# Designing a nanobody against a Campylobacterota cytochrome c

The target is cytochrome c from Campylobacterota.

Target sequence: MKKVFNITISTLLGLTLITTTLSADVTKGKKIYNQKLKAKCGISGKNFAIKHSQDEWEEIYDSGKLNDEIKKICHGSSIDEKSLPHIYDFAYENANDS

Starting nanobody, numbered sequentially along the chain: QVQLVESGGGLVQAGGSLRLSCAASGITFSDYNMAWYRQDPGKQRALVARIFTDGSTYYDDSVKGRFTISRDNAKNTVHLQMNSLKPEDTAVYYCNAIIADTGVDYWGQGTQVTVSS

The two are predicted to dock like this:
């Protein structure tokens, strides 16, 4: 299921639901992994994600250490900061306990 | 039993060329992403080049345009053509095989490449 930060519904006469959710989308994270990290990591996105539990991925991300962990798993490779939320959501949703 | 055996290393003058080979046995070779890593004394192994099951490649920036990785699935071999060698390319080179989906990997014993100035 897509992780959604905001849904705004407002209507009395009609619903114009413009959800420009800035979502760290699991599907987007999978695409970014395949395009930017898979080559350097040498492993599938699934095998990357199962390296940690959901709680472990969350702690890594919340402490600002996600790129450090990527470097550890992927032999020194890192990724741009804009991609980090998407990689996190992908790893979280596909973690070893999910 | 899985084996990766590197060959083709040796001593070469700067500007010269070497071709490293890695023969694999005991795996379904076509299911594995293959790579060459290098190791300097006292350092961790670093990725030099990778070739995927679909034939796509990755190169470290320091070797782009000089090194070419290739694979022959019929012969279960991966190669690294190393051109325009520099003294900085001196290292032990290791063959690596990793299945893309599971992360199970295997390493060769390494082959020494020494580039003299």
């Amino acid at each position: 299921m897509k992780k959604v930060f905001n849904i705004t519904i407002s209507t009395l006469l009609g619903l114009t639901l413009i959800t420009t959710t800035l979502s760290a989308d699991v599907t987007k994270g999978k695409k970014i992994y395949n395009q930017k990290l898979k080559a350097k990591c040498g492993i599938s996105g699934k095998n990357f994600a199962i390296k940690h539990s959901q709680d472990e991925w969350e702690e890594i991300y919340d402490s600002g250490k996600l790129n450090d962990e990527i470097k550890k798993i992927c032999h020194g490779s890192s990724i741009d900061e804009k991609s980090l939320p998407h990689i996190y959501d992908f790893a979280y949703e596909n973690a070893n306990d999910s | 039993q899985v084996q990766l055996v590197e060959s083709g290393g040796g001593l070469v003058q700067a500007g010269g060329s070497l071709r490293l080979s890695c023969a694999a046995s005991g795996i379904t070779f076509s299911d594995y992403n293959m790579a060459w890593y290098r190791q300097d004394p006292g350092k961790q192994r670093a990725l030099v080049a990778r070739i995927f099951t679909d034939g796509s490649t990755y190169y470290d920036d320091s070797v782009k345009g000089r090194f070419t990785i290739s694979r022959d699935n019929a012969k279960n071999t991966v190669h690294l053509q190393m051109n325009s060698l520099k003294p900085e390319d001196t290292a032990v080179y290791y063959c690596n095989a990793i299945i893309a989906d599971t992360g199970v990997d295997y390493w060769g014993q390494g082959t020494q490449v020494t580039v003299s100035s």

All structures and binding effects described here are computed predictions, not measurements.

## 1. Ile99Phe

The Ile99Phe mutant is predicted to bind more tightly than the starting nanobody and becomes the current lead. The starting design has no reliable placement on the target, and the new phenylalanine in CDR3 makes no consistent contact with it, so contacts do not explain the gain. The ring may act indirectly, by shaping the loop.

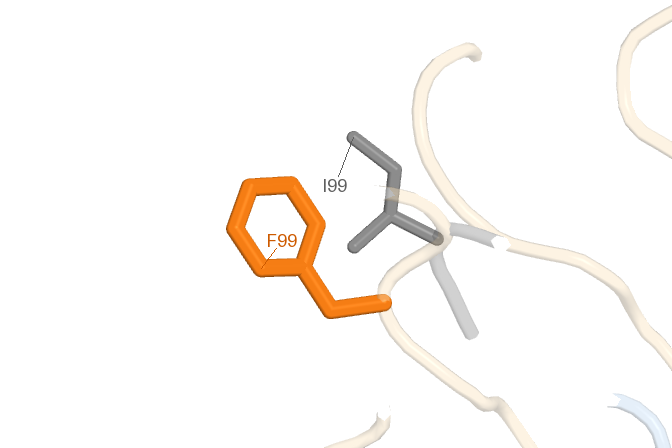
Ile99Phe, with the old side chain in gray and the new in orange; target residues, blue in the close-ups, are too distant to be drawn here. Throughout, dashed lines are the polar contacts of just the one model drawn; the text goes by what most predictions agree on, which may be fewer bonds.

## 2. Phe52Trp

Phe52Trp is dropped, with much weaker predicted binding than the current lead. In CDR2, Phe52 rests against the target's Ala39, whereas the mutant has no dependable binding mode. Tryptophan is also aromatic, but it changes the ring's shape and adds a polar NH, which suggests that aromatic character alone is not enough here.

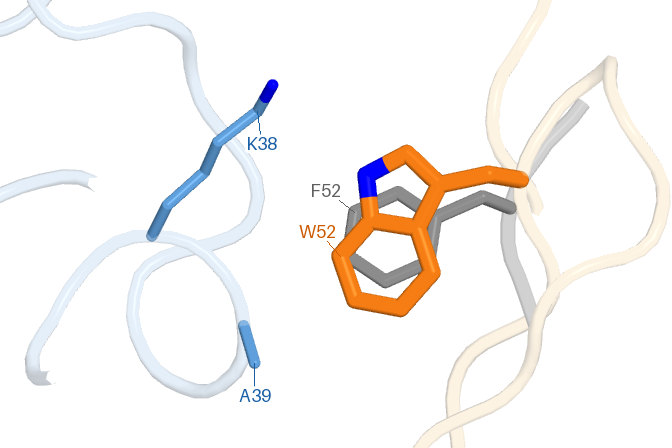
Phe52Trp beside target Lys38 and Ala39.

## 3. Gly103Lys

With Gly103Lys, computed affinity falls far below that of the current lead. This CDR3 glycine only grazes the target's Ile43 and Asn47, and with lysine the nanobody cannot be placed reliably. Glycine allows backbone conformations that other residues find costly, and the loop may depend on that freedom.

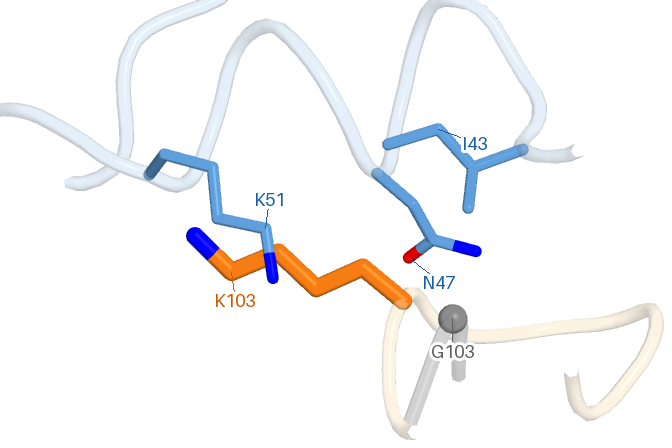
Gly103Lys, laid onto the earlier design's pose, with target Ile43, Asn47 and Lys51.

## 4. Asp105Asn

Asp105Asn registers as a loss of predicted affinity and is set aside. Asp105, in CDR3, hydrogen-bonds to the target's His75, while the mutant's position on the target is uncertain. Asparagine keeps the size but removes the charge, so the histidine probably prefers a carboxylate as its partner.

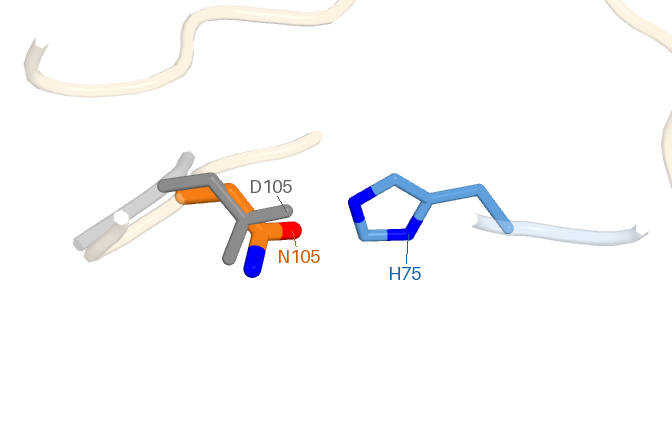
Asp105Asn next to target His75.

## 5. Arg50Leu

Arg50Leu lowers predicted affinity sharply, and the current lead stands. From CDR2, Arg50 hydrogen-bonds to the target backbone at Ala39 and Lys40 and lies against Gly42. Leucine's side chain cannot donate hydrogen bonds, which plausibly explains why no convincing complex emerges.

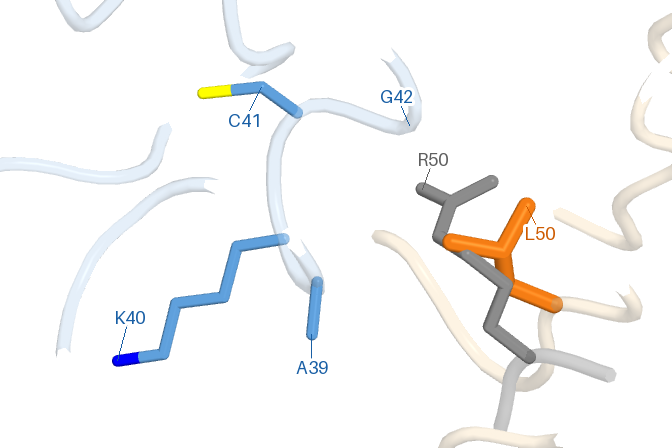
Arg50Leu with target Ala39, Lys40, Cys41 and Gly42.

## 6. Gly103Asn

If we make Gly103Asn, predicted binding goes down, so the glycine stays. Its light touch on the target's Ile43 and Asn47 gives way to a poorly defined complex. Asparagine tolerates unusual backbone angles better than most residues, which may soften the loss relative to lysine.

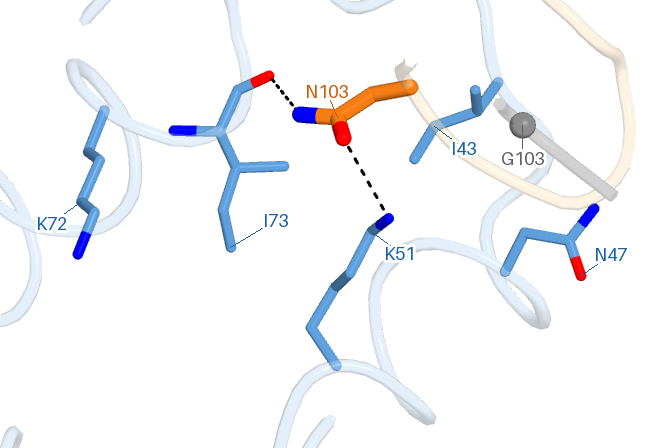
Gly103Asn near target Ile43, Asn47, Lys51, Lys72 and Ile73.

## 7. Arg50Lys

The Arg50Lys mutant is expected to bind far less tightly than the current lead. Lysine preserves the positive charge, yet the arrangement in which arginine bonds to the backbone of target Ala39 and Lys40 has no reliable replacement. The site seems to need arginine's reach and its flat guanidinium group, which can serve several carbonyls at once.

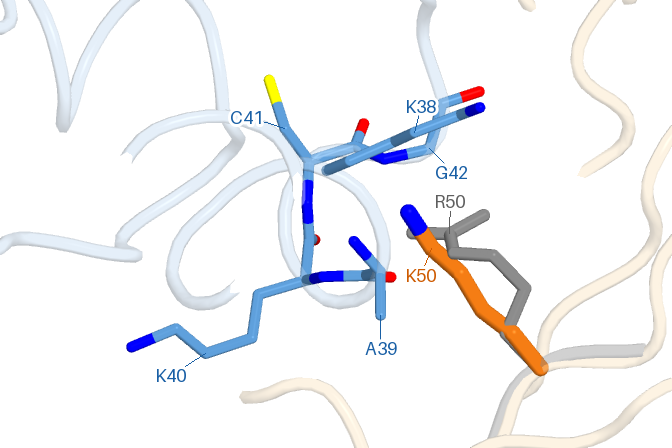
Arg50Lys, laid onto the earlier design's pose, along target Lys38 to Gly42.

## 8. Tyr58Phe

Tyr58Phe brings no real gain or loss in predicted binding and is not carried forward. Both side chains at this CDR2 position lie against the target's Ala39 and Lys40. The ring evidently provides the contact, and the hydroxyl appears dispensable.

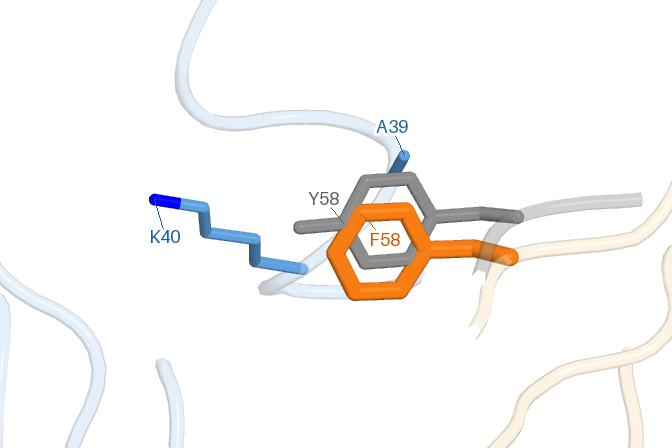
Tyr58Phe beside target Ala39 and Lys40.

## 9. Asn33Phe

Computed affinity for Asn33Phe declines steeply relative to the current lead. Asn33, in CDR1, hydrogen-bonds to the backbone of Gly42 in a target loop, and the mutant finds no well-defined seat. A bulky nonpolar ring is probably ill suited to a spot where a small amide meets exposed main chain.

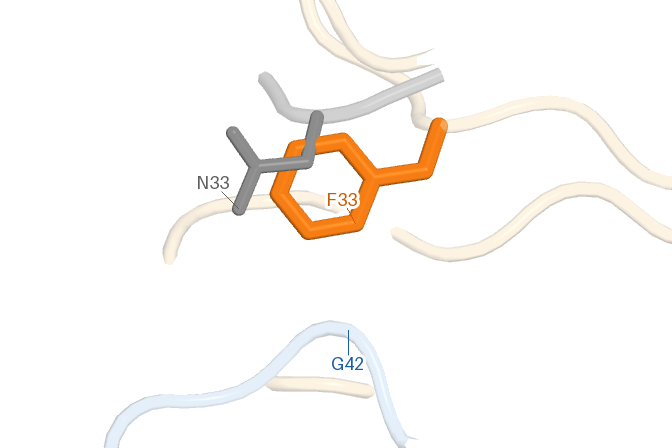
Asn33Phe near target Gly42.

## 10. Gly103Ile

Gly103Ile comes out as a large loss of predicted affinity and is rejected. Glycine skims the target's Ile43 and Asn47, but isoleucine leaves the complex uncertain. A nearby hydrophobic partner does not seem to compensate for putting a stiff, beta-branched residue in this loop.

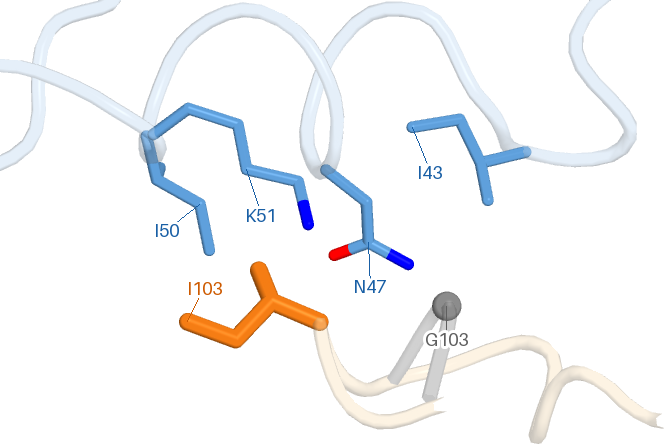
Gly103Ile with target Ile43, Asn47, Ile50 and Lys51.

## 11. Asn33Tyr

Asn33Tyr greatly reduces predicted affinity, leaving the current lead in place. The asparagine's bond to the backbone of target Gly42 again gives way to an unreliable model. Tyrosine can hydrogen-bond, but its hydroxyl sits at the far end of a ring, so a short polar group is probably what matters.

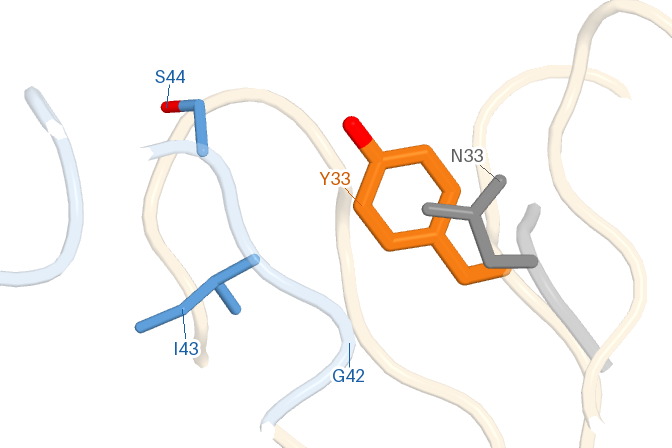
Asn33Tyr near target Gly42, Ile43 and Ser44.

## 12. Gly103Thr

If we make Gly103Thr, modelled binding weakens, and the mutation is discarded. Glycine's glancing contact with target Ile43 and Asn47 is replaced by no clear binding mode. The smaller, polar threonine costs less than isoleucine, but even a modest side chain appears to disturb the loop.

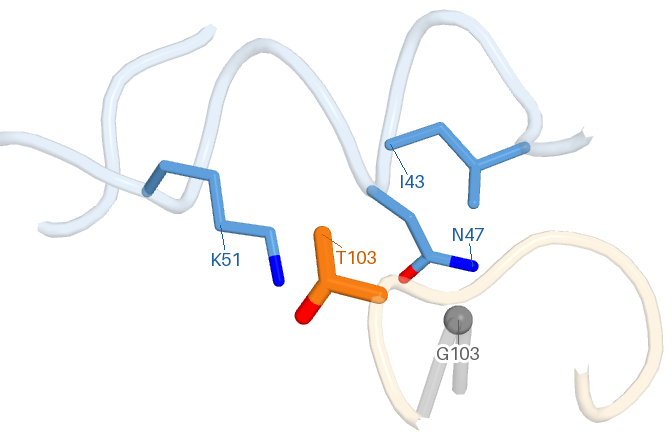
Gly103Thr, laid onto the earlier design's pose, with target Ile43, Asn47 and Lys51.

## 13. Ser56Glu

The Ser56Glu mutant is predicted to bind far more tightly and becomes the current lead, retaining Phe99. Ser56, in CDR2, has no lasting contact with the target, whereas glutamate forms a salt bridge with Lys38 on a target helix. Its extra length and negative charge are the likely source of the gain.

The surrounding interface also adjusts. The binder's framework Leu47 now meets Ala39, and its Asp105 nestles against His75. In exchange, binder Tyr37 leaves His75, Phe52 leaves Ala39, and Arg50 gives up its bond to the Lys40 backbone.

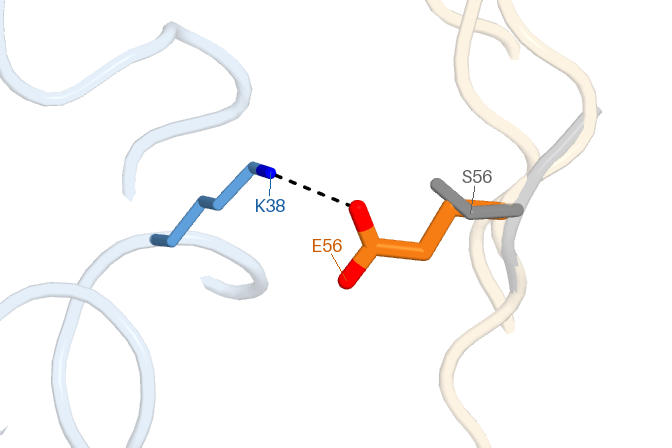
Ser56Glu with target Lys38, the old binder laid onto the new pose.

## 14. Asp101Ile

Asp101Ile is kept, with much stronger predicted binding, and joins Phe99 and Glu56 in the current lead. Both residues at this CDR3 position merely brush the target's Asn47, so direct contact does not explain the gain. Nearby, the binder's Gly103 backbone acquires a hydrogen bond to target His75, while its Ile98 loses contact with that histidine. Swapping a charged residue for a branched hydrophobic one may settle the loop in a more useful conformation.

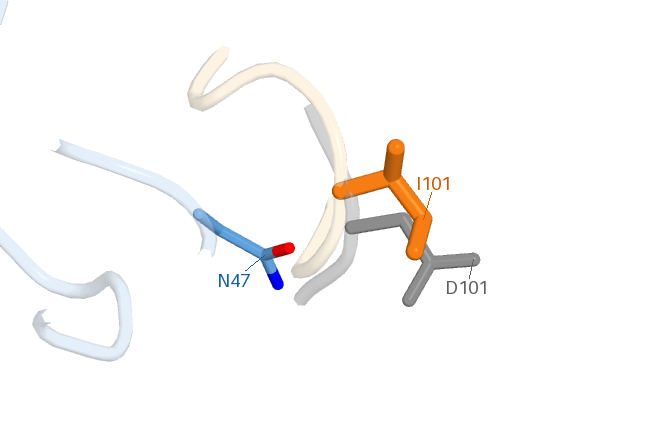
Asp101Ile near target Asn47.

## 15. Thr102Tyr

With Thr102Tyr, computed affinity drops below that of the current lead, so threonine stays. Either residue hydrogen-bonds to the target's Lys51 through the CDR3 backbone, and the ring adds no contact. The contacts leave the loss unexplained, though threonine may better support the loop's shape.

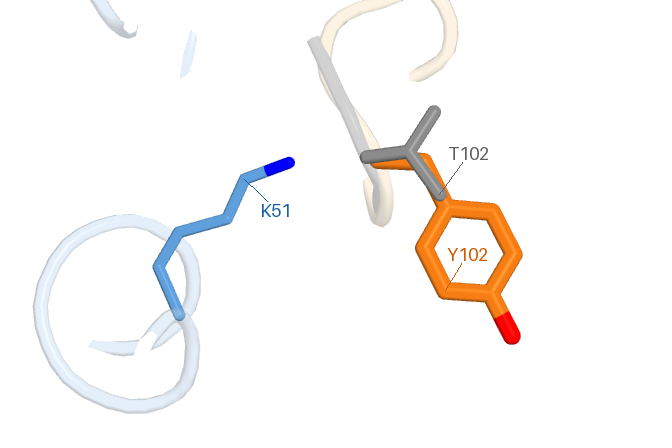
Thr102Tyr beside target Lys51.

## 16. Gly103Arg

Gly103Arg registers as a severe loss of predicted affinity and is not adopted. Glycine bonds to the target's His75 through its backbone. Arginine hydrogen-bonds to His75 and the Cys41 backbone, and presses against Ile43, Cys74 and His75. Elsewhere, binder Phe52 reaches Ile43 and the Ile101 backbone bonds to Lys51, but Leu47 loses its contact with Lys40 and Asp105 no longer rests against His75.

More contacts at the mutated site need not make a better design. Accommodating the arginine presumably strains the loop or the wider interface, consistent with the other substitutions here.

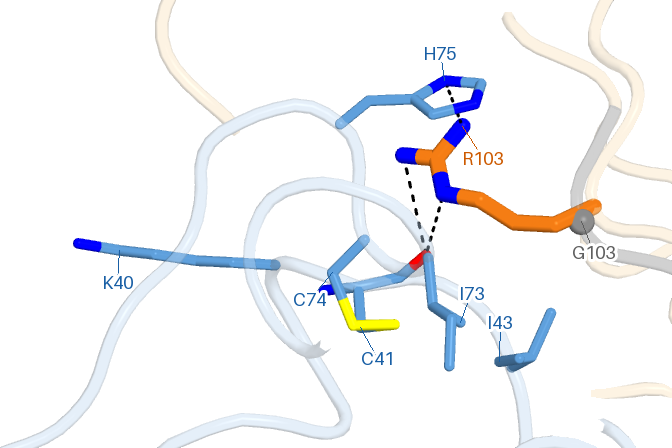
Gly103Arg among target Lys40, Cys41, Ile43, Ile73, Cys74 and His75.

## 17. Arg50Leu

Arg50Leu, now made alongside Glu56 and Ile101, cuts predicted affinity drastically and is dropped. In the current lead, Arg50 bonds to the backbone of target Ala39 and lies against Gly42, while the leucine mutant cannot be placed with any certainty. The gains elsewhere apparently cannot replace this polar anchor.

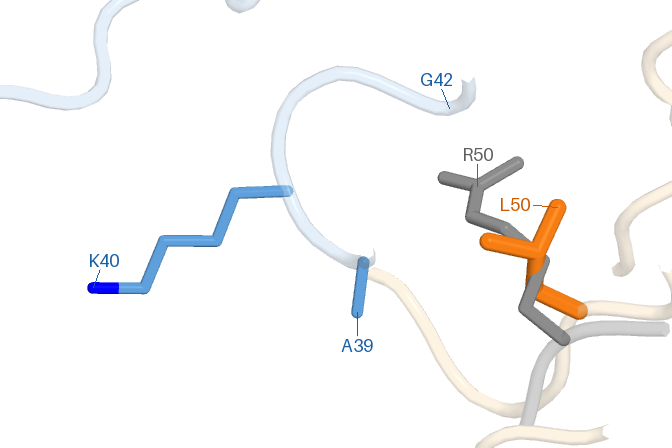
Arg50Leu with target Ala39, Lys40 and Gly42.

## 18. Arg50Lys

If we make Arg50Lys in the same lead, predicted binding falls a long way, so arginine stays. The contacts with target Ala39 and Gly42 give way to an ill-defined complex. In both backgrounds, the guanidinium's geometry seems to supply something that charge alone cannot.

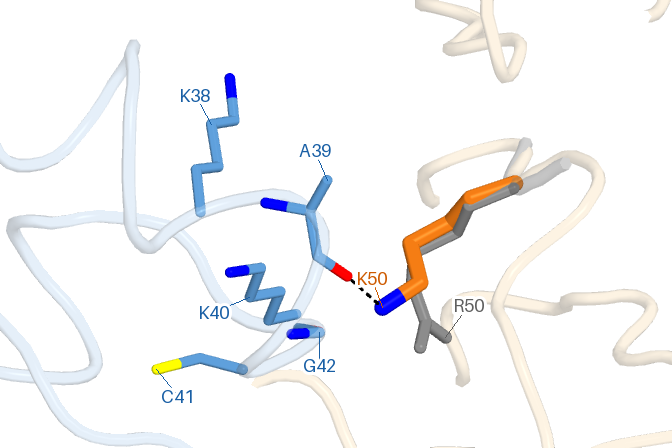
Arg50Lys along target Lys38 to Gly42.

## 19. Phe52His

The Phe52His mutant is predicted to bind far less tightly than the current lead and is set aside. Phe52 now lies against the target's Lys38 and Gly42, whereas histidine contacts Ala39 and hydrogen-bonds to its backbone. Binder Tyr37 gains contact with His75, including a bond to that residue's backbone, and Arg50 switches its backbone partner from Ala39 to Lys40. Leu47 leaves Ala39, and the salt bridge from Glu56 to target Lys38 breaks.

Losing that bridge may outweigh the new bonds. Taken with the tryptophan result, this suggests that phenylalanine's particular size and nonpolar ring help seat the nanobody.

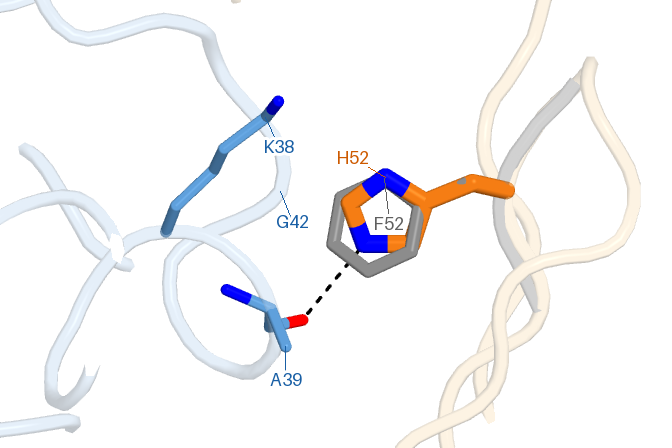
Phe52His with target Lys38, Ala39 and Gly42, the old binder laid onto the new pose.

## The final design

The best design is mutant 14, carrying Ile99Phe, Ser56Glu and Asp101Ile. It is predicted to bind far better than the starting nanobody, and its modelled interface is well defined.

Final sequence: QVQLVESGGGLVQAGGSLRLSCAASGITFSDYNMAWYRQDPGKQRALVARIFTDGETYYDDSVKGRFTISRDNAKNTVHLQMNSLKPEDTAVYYCNAIFAITGVDYWGQGTQVTVSS

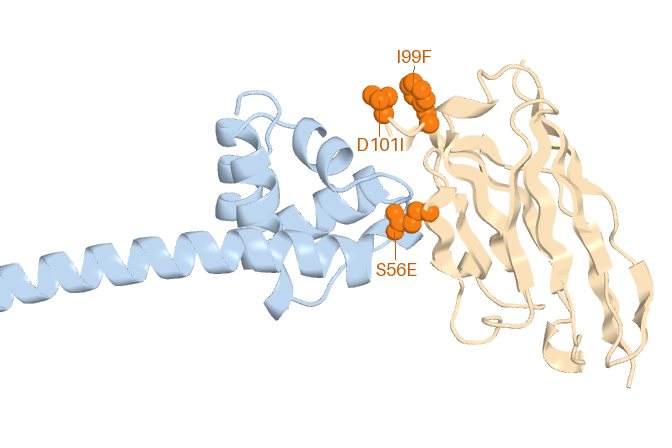
The final complex, with the target in pale blue, the binder in pale orange and the side chains that differ from the start as orange spheres.

## What this target wants from a binder

The predictions favor a binder that grips the target from Lys38 to Gly42, pairing with both its charge and its exposed backbone. That calls for glutamate at binder position 56 opposite Lys38, arginine at 50 for the Ala39 backbone, and a small amide at 33 for the Gly42 backbone. Phe52, Leu47, Ile98 and a ring at 58, either tyrosine or phenylalanine, supply the surrounding nonpolar contacts.

In CDR3, the modelled interface relies largely on the main chain: Ala100, Thr102 and Gly103 bond to target Asn47, Lys51 and His75, respectively. The predictions favor glycine at 103 and a carboxylate at 105, also facing His75. They prefer phenylalanine at 99 and isoleucine at 101, probably for indirect effects on the loop.

They argue against aromatic rings at 33, leucine or even lysine at 50, tryptophan or histidine at 52, tyrosine at 102, asparagine at 105, and every side chain tried at 103.